The target is an AtuA-like ferredoxin-fold domain-containing protein: MRGLAARRPPACAESGEDQEEVRLIALAWSRSGDKGNLSNIGLVARKAEWLPLLWSRVTPERVHAYFAHLVHGKVERFYLPGTASMNLLLHEALDGGGPSSMRLDPLGKGRGQMLLDMTVPVPRSVAAEVRRRS

The starting nanobody, numbered sequentially along its chain: QVQLVESGGGLVQPGGSLRLSCAASGFIFFVFGMSWVRQAPGEGFEWVSSIDPFGFKYDGDSAKGRFTTSRDDAKNTLYLQMSNLQPEDTGVYYCATDGAYSDESEFESWGQGTQVTVSS

The two are predicted to dock like this:
Amino acid sequence: MRGLAARRPPACAESGEDQEEVRLIALAWSRSGDKGNLSNIGLVARKAEWLPLLWSRVTPERVHAYFAHLVHGKVERFYLPGTASMNLLLHEALDGGGPSSMRLDPLGKGRGQMLLDMTVPVPRSVAAEVRRRS
Amino acid sequence: QVQLVESGGGLVQPGGSLRLSCAASGFIFFVFGMSWVRQAPGEGFEWVSSIDPFGFKYDGDSAKGRFTTSRDDAKNTLYLQMSNLQPEDTGVYYCATDGAYSDESEFESWGQGTQVTVSS
Repeated sequence: MRGLAARRPPACAESGEDQEEVRLIALAWSRSGDKGNLSNIGLVARKAEWLPLLWSRVTPERVHAYFAHLVHGKVERFYLPGTASMNLLLHEALDGGGPSSMRLDPLGKGRGQMLLDMTVPVPRSVAAEVRRRS
Repeated sequence: QVQLVESGGGLVQPGGSLRLSCAASGFIFFVFGMSWVRQAPGEGFEWVSSIDPFGFKYDGDSAKGRFTTSRDDAKNTLYLQMSNLQPEDTGVYYCATDGAYSDESEFESWGQGTQVTVSS
């Protein structure tokens, strides 16, 4: 398990290709939970080689913007190459910090499932592979 | 400061059981994957098992069917329940973070280990 991906995140995803928007669900599975006023979201790459791409696209800034109506504190992220995953920590994101997250989710989704609907740009070659796998 | 402290090792007879603990401090425990690793005298390190931040477990061959890894995020503690111990399970058992890195820091830590000895 510990040798599945590079231990350190790459500085930046490198591609000269045109970019195409895909939903995160095409690239990852998610898991989520809450601890006090903290919320955490795990993204597990469907392919270990896609973890650096996920890391480069799923930034604290994008996640904060995506959840701006629910998250009042900072967003941190952690690179977990041993499990081909990354973890997001959302501060001041519990139900008591504003509108109830379950009442604001019309499909009954947790925050991890909501995040999977976020779109991110990926190289065209990756988008083609995503289409083949769907 | 990050600390991982293993305990619960000792001398047991073959077929016995032990529960190892790893007390963690100095970091946000529930966002990290954790692993158990062991080293027999004169041998390299052997991965025993891992558990991710959400409780999903991954077992090495030596652990399968006999060892159970768990975590208590409220107590910042990682556990290894070992059963049906055999002499080949003798060694020093370490807990470790599972290679977590953030934008601002790199983080990998190991405890000092706890000795497990299985003999008659």

All structures and binding outcomes here are computed predictions, plausible but unmeasured.

## Mutant 1: CDR3 neighbors

Problem: After A100->H/Y101->Q, how well does the nanobody bind?

Solution: Probably about as well as before, so the starting design remains the current lead. The pose shifts and binder H100 takes over Y101's contacts with target R7, R8, P9 and Y79, while binder Q101 hydrogen-bonds to target E76. The handover may explain the tie.

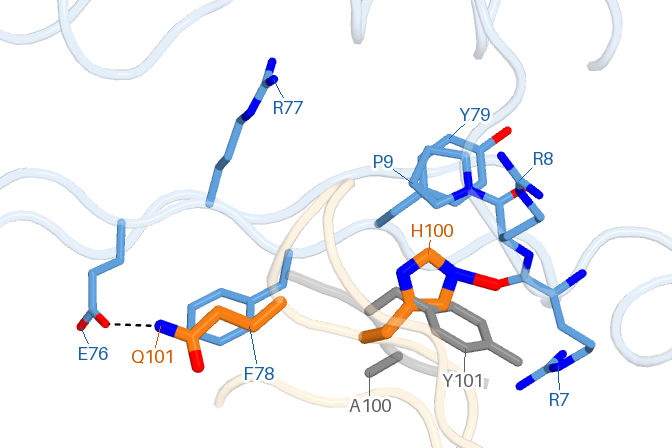
A100->H/Y101->Q near target R7, E76 and Y79, with old side chains gray, new ones orange and target residues blue. Here and below, any dashes link polar atoms that lie close in one sampled model; a bond that most other predictions lack is treated as absent in the text.

## Mutant 2: CDR2 acid and ring

Problem: Does D52->E/F54->L bind better or worse than the current lead?

Solution: Worse, by prediction. Binder D52 had a salt bridge to target R31, and binder F54 lay against target R31, S32 and N40 through G42. The mutant cannot be placed reliably, leaving the cause open.

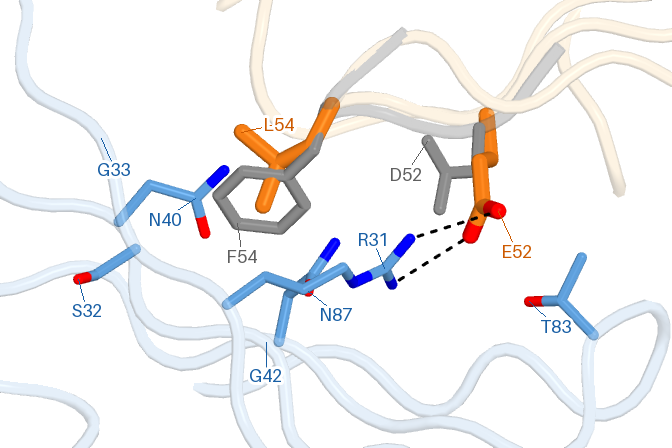
D52->E/F54->L near target R31, N40 and T83.

## Mutant 3: Across two loops

Problem: Is Y58->F/A100->S/S105->D a gain or a loss?

Solution: A predicted gain, and all three replacements carry forward. As the pose shifts, the backbone hydrogen bond with target Y79 passes from binder Y101 to S100, and binder D98 reaches target L80 and G82. Binder position 58 still touches target T83, while binder 105 still lacks a steady partner. No replacement can be credited alone.

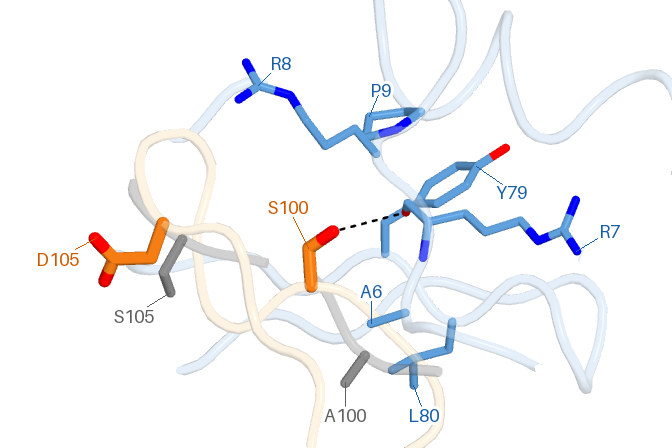
A100->S/S105->D near target R7, R8 and Y79.

## Mutant 4: Valine and aspartate

Problem: Would F58->V/S102->D hurt the binder's grip?

Solution: No, it is expected to improve it, and this becomes the current lead. Binder S102 only brushed the target; D102 meets target W55 and forms a salt bridge with target R77, which binder D103 gives up. Binder V58 keeps contact with target T83. The new charge pairing may help, though its effect is not isolated.

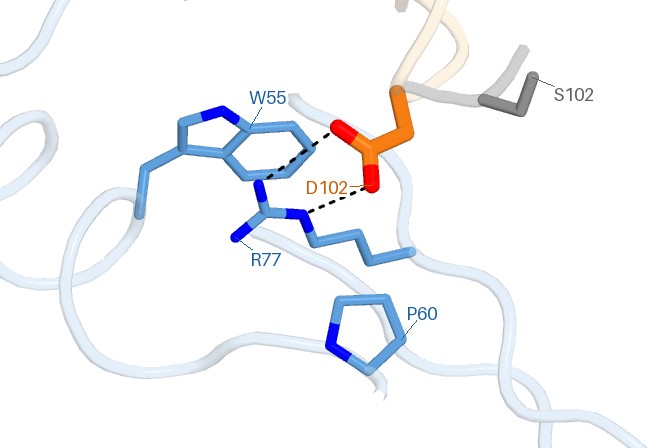
S102->D near target W55 and R77.

## Mutant 5: Polar groups

Problem: How well does the binder hold after F54->Y/F56->K/T97->Q?

Solution: Probably less well. Binder Y54 adds hydrogen bonds to target N40, G42 and N87 but loses I41. Binder K56 loses target T83, and binder Q97's backbone bonds to target R7. The extra bonds may not repay the cost of burying polar groups.

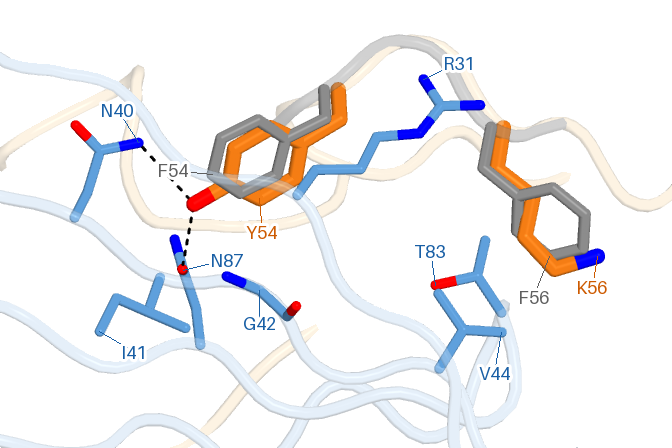
F54->Y/F56->K near target N40, V44 and N87.

## Mutant 6: Within CDR2

Problem: Is S50->N/F54->I a better or worse candidate to order?

Solution: Worse; predicted binding drops. Binder N50 adds a hydrogen bond to target G82, but binder I54 loses target S32, N40 and I41. A branched side chain probably covers this patch less well than a flat ring.

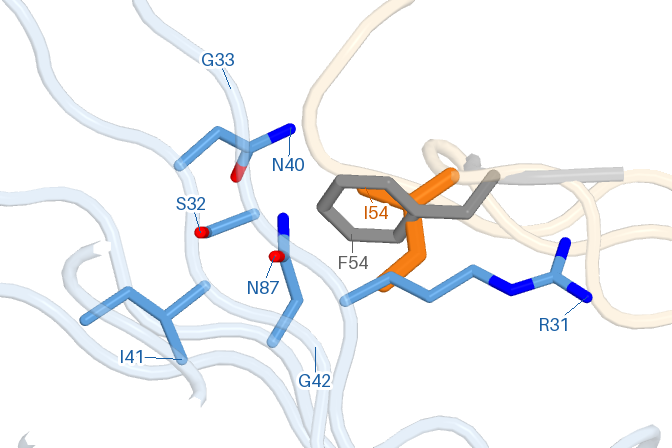
F54->I near target R31, N40 and G42.

## Mutant 7: Two acids

Problem: Does D52->V/E108->T count as a gain or a loss?

Solution: A large predicted loss. Binder position 52 still meets target T83, but binder T108 only grazes target R7, where E108 rested. Binder P53, F54 and F56 also lose contacts. Removing negative charge may be costly on this arginine-rich surface.

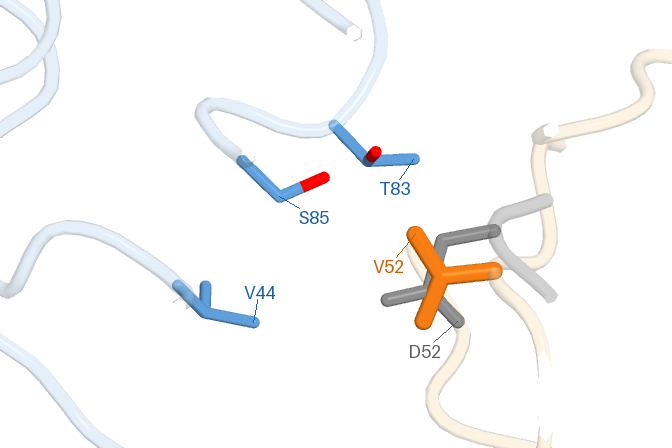
D52->V near target V44, T83 and S85.

## Mutant 8: Moving a ring

Problem: Would V31->F/F54->M loosen the hold?

Solution: Yes, modelled binding weakens greatly. Binder F31 reaches target L38 but loses its backbone bond to target N87. Binder M54 loses target N40, I41 and G42, again suggesting that the ring matters there.

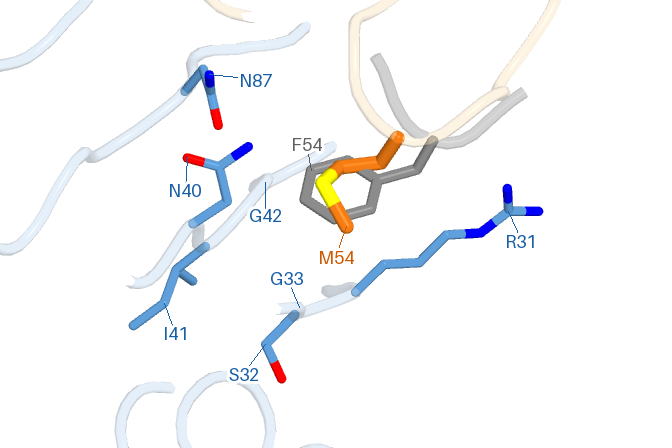
F54->M near target R31, S32 and N40.

## Mutant 9: Proline and glycine

Problem: After D52->N/P53->T/G99->H, how does binding fare?

Solution: Probably worse than before. Binder position 53 trades packing against target L80 for a hydrogen bond to target N87, while binder V31 and F54 lose backbone bonds. Binder 99 remains peripheral. Proline's rigidity may have been shaping CDR2.

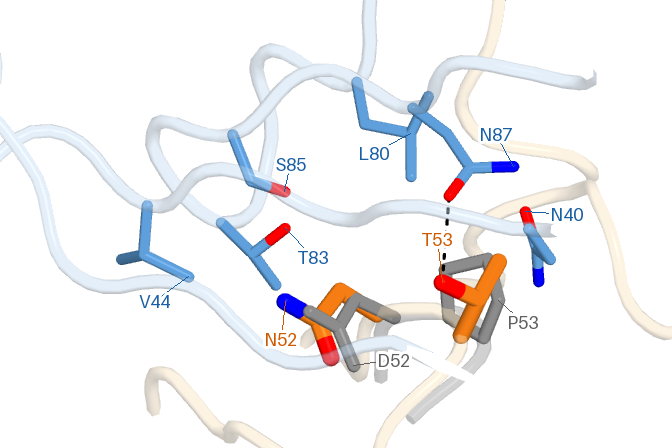
D52->N/P53->T near target L80, T83 and N87.

## Mutant 10: Aliphatic side chains

Problem: Does F32->L/S100->V bind better or worse?

Solution: Neither; the prediction is about the same, and the current lead stays. Binder L32 still meets target F78. Binder V100 swaps a hydrogen bond to target R7 for packing against R7 and P9, and keeps its backbone bond to target Y79, which needs no hydroxyl.

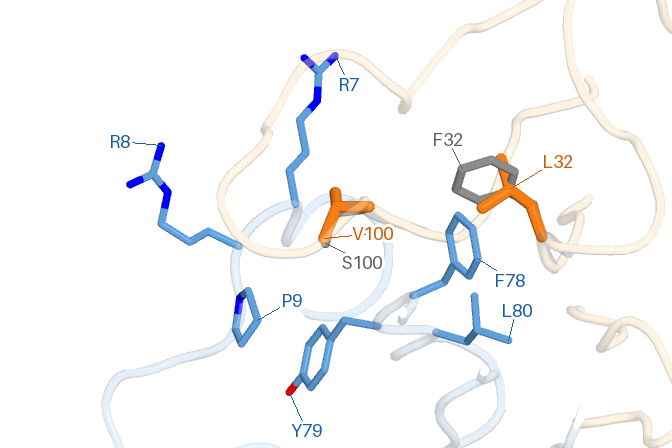
F32->L/S100->V near target R7, F78 and Y79.

## Mutant 11: All three loops

Problem: Is F32->Y/S50->E/S100->L a gain or a loss?

Solution: A large loss, as computed. Binder Y32 retains target F78, and binder E50 trades target G82 for a salt bridge with R7. Binder L100 loses the bonds to target R7 and Y79, so leucine may be too bulky where valine fits.

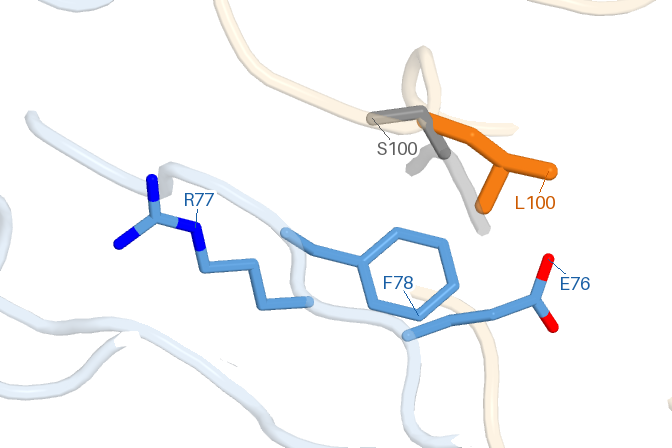
S100->L near target E76, R77 and F78, with the old binder laid onto the new pose.

## Mutant 12: Isoleucine and serines

Problem: Would F32->I/F54->S/G55->S hurt the grip?

Solution: Yes, predicted binding falls sharply. Binder S54 keeps only target R31, binder I32 merely skims target F78, and binder S55 finds no steady partner. Lost aromatic packing is the likely cause.

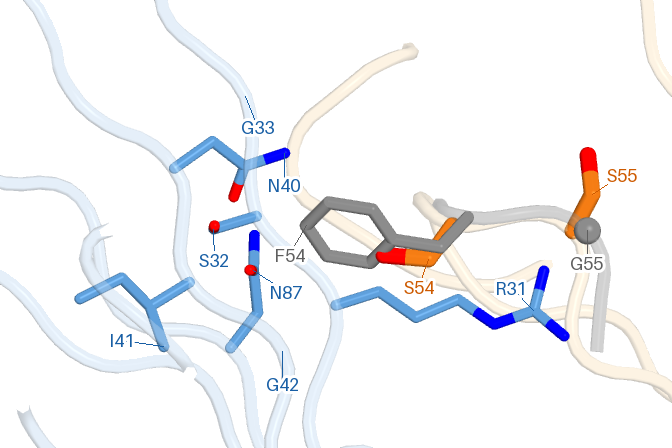
F54->S/G55->S near target R31, N40 and G42.

## Mutant 13: Two isoleucines

Problem: After G33->I/F107->I, how well does it bind?

Solution: Probably far less well, with no dependable pose. Binder G33 hardly reached target L80, and binder F107 had no steady contact, so contacts explain little. The replacements might disturb the nanobody's own loops.

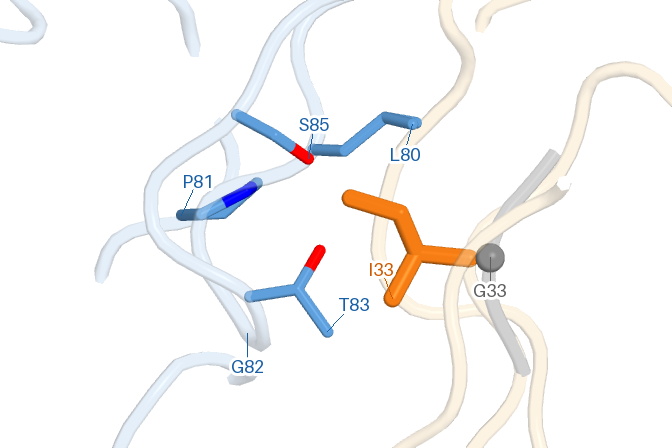
G33->I near target L80 and T83, with the mutant laid onto the earlier pose.

## Mutant 14: Larger side chains

Problem: Would V58->Y/D98->F/G99->N be a better or worse order?

Solution: Far worse, by prediction, and its placement is uncertain. Phenylalanine cannot reproduce binder D98's hydrogen bond to the backbone of target G82, though added bulk at binder 58 or 99 could also matter.

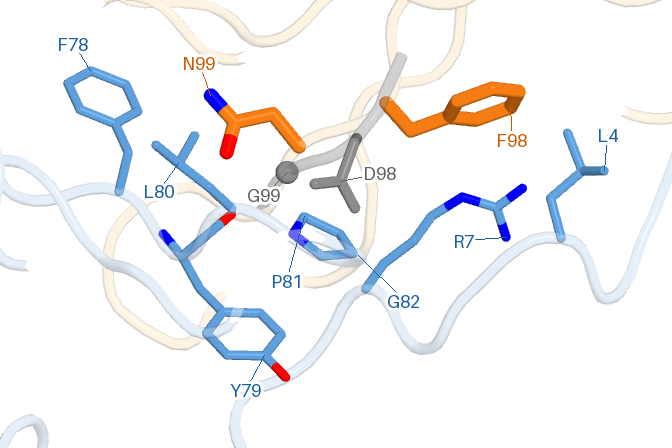
D98->F/G99->N near target Y79, L80 and G82.

## Mutant 15: Nonpolar positions

Problem: Does V31->Q/P53->A/F107->L bring a gain or a loss?

Solution: A large computed loss, without a trustworthy pose. Binder V31 had covered target F78 and L89, and binder P53 target L80. Polar or smaller substitutes may suit these greasy residues poorly.

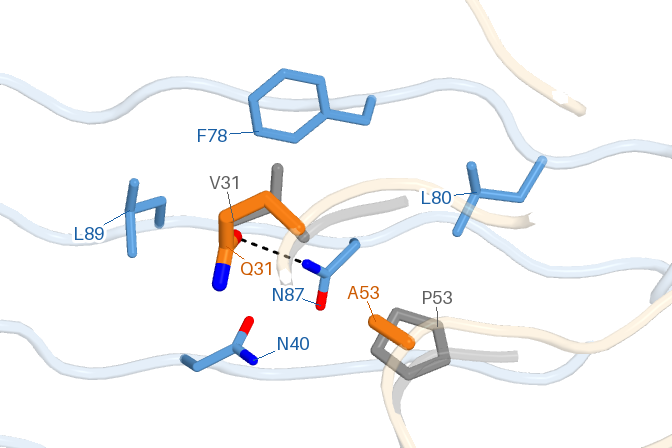
V31->Q/P53->A near target F78, L80 and L89.

## Mutant 16: Serine and tryptophan

Problem: Would D52->S/Y101->W weaken the hold?

Solution: No, binding is expected to hold steady, and the current lead stays. Binder S52 still touches target T83, and binder W101 target F78. The larger ring finds no new partner, and changes elsewhere seem to cancel.

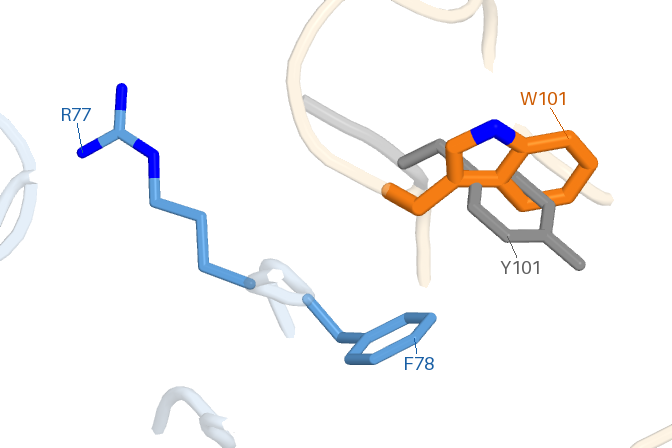
Y101->W near target R77 and F78.

## Mutant 17: CDR1 and CDR3

Problem: How is binding after V31->I/T97->S/D98->W?

Solution: Probably much weaker. No reliable pose emerges, so the cause is unclear. As in mutant 14, an aromatic residue displaces binder D98, which had bonded to target G82.

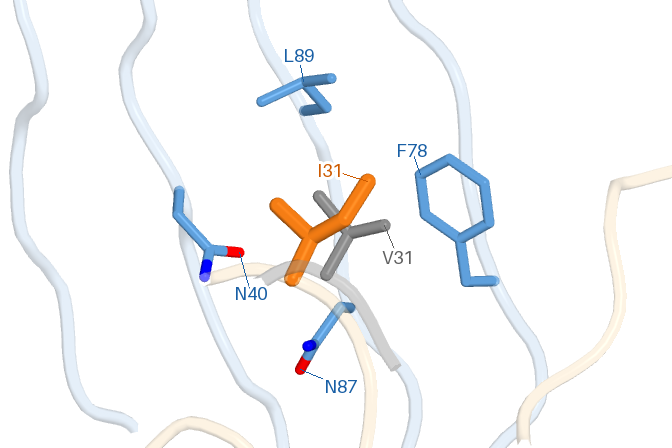
V31->I near target F78, N87 and L89.

## Mutant 18: Two aspartates

Problem: Does D52->N/D98->E bind better or worse than the current lead?

Solution: Better; predicted binding improves, and both replacements stay. Binder N52 keeps target T83 and adds a hydrogen bond to target S85. Binder E98 retains target L80 and the bond to G82, and now also packs against G82. Either could outweigh the packing lost by binder D102. D52->N also appeared in mutant 9, whose loss may therefore stem from its other replacements.

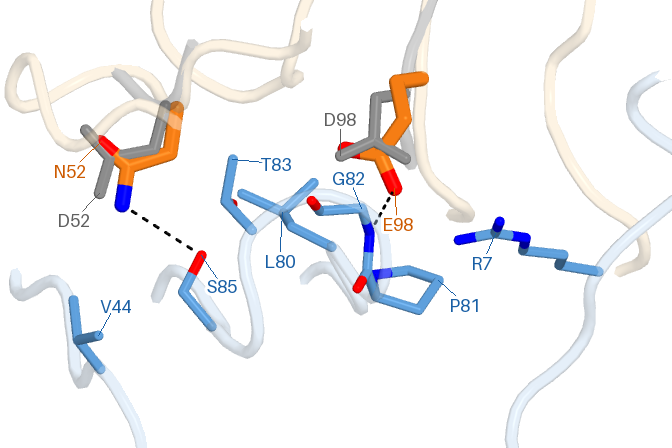
D52->N/D98->E near target L80, G82 and S85.

## What the target wants

Mutant 18 is the best design overall, predicted to bind far better than the start. It carries D52->N/Y58->V/D98->E/A100->S/S102->D/S105->D.

Its sequence: QVQLVESGGGLVQPGGSLRLSCAASGFIFFVFGMSWVRQAPGEGFEWVSSINPFGFKVDGDSAKGRFTTSRDDAKNTLYLQMSNLQPEDTGVYYCATEGSYDDEDEFESWGQGTQVTVSS

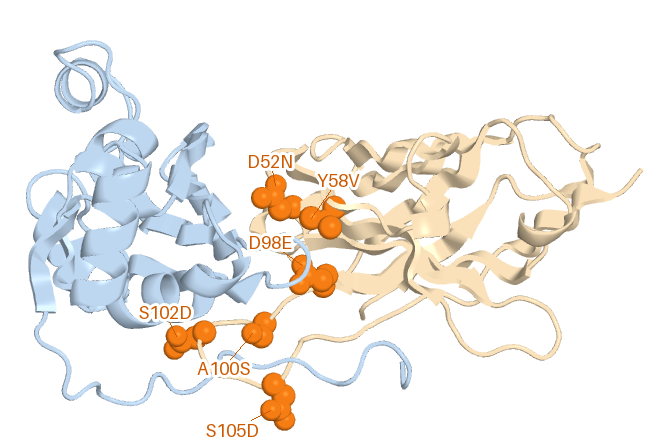
The final complex, with the target pale blue, the binder pale orange and changed side chains as orange spheres.

The predictions favor a hydrophobic center. Binder F54 covers the target patch around R31 and N40 through G42, and every mutant replacing it fares worse, though always alongside other replacements. Binder F30, V31, F32 and P53 cover target F78, L80 and L89, while binder F56 and V58 meet target T83.

Around this center, they favor a small polar residue at binder 52 near target S85, glutamate at binder 98 against target G82, and a compact residue at binder 100 whose backbone pairs with target Y79. Tyrosine or tryptophan at binder 101 suits target F78, and acids at binder 102, 103 and 105 complement target R77 and R8.

With the caution that replacements come in groups, the predictions argue against aromatics at binder 98, leucine at 100, bulk at 33, replacing V31, P53 or F107, and combining valine at 52 with removal of the acid at 108.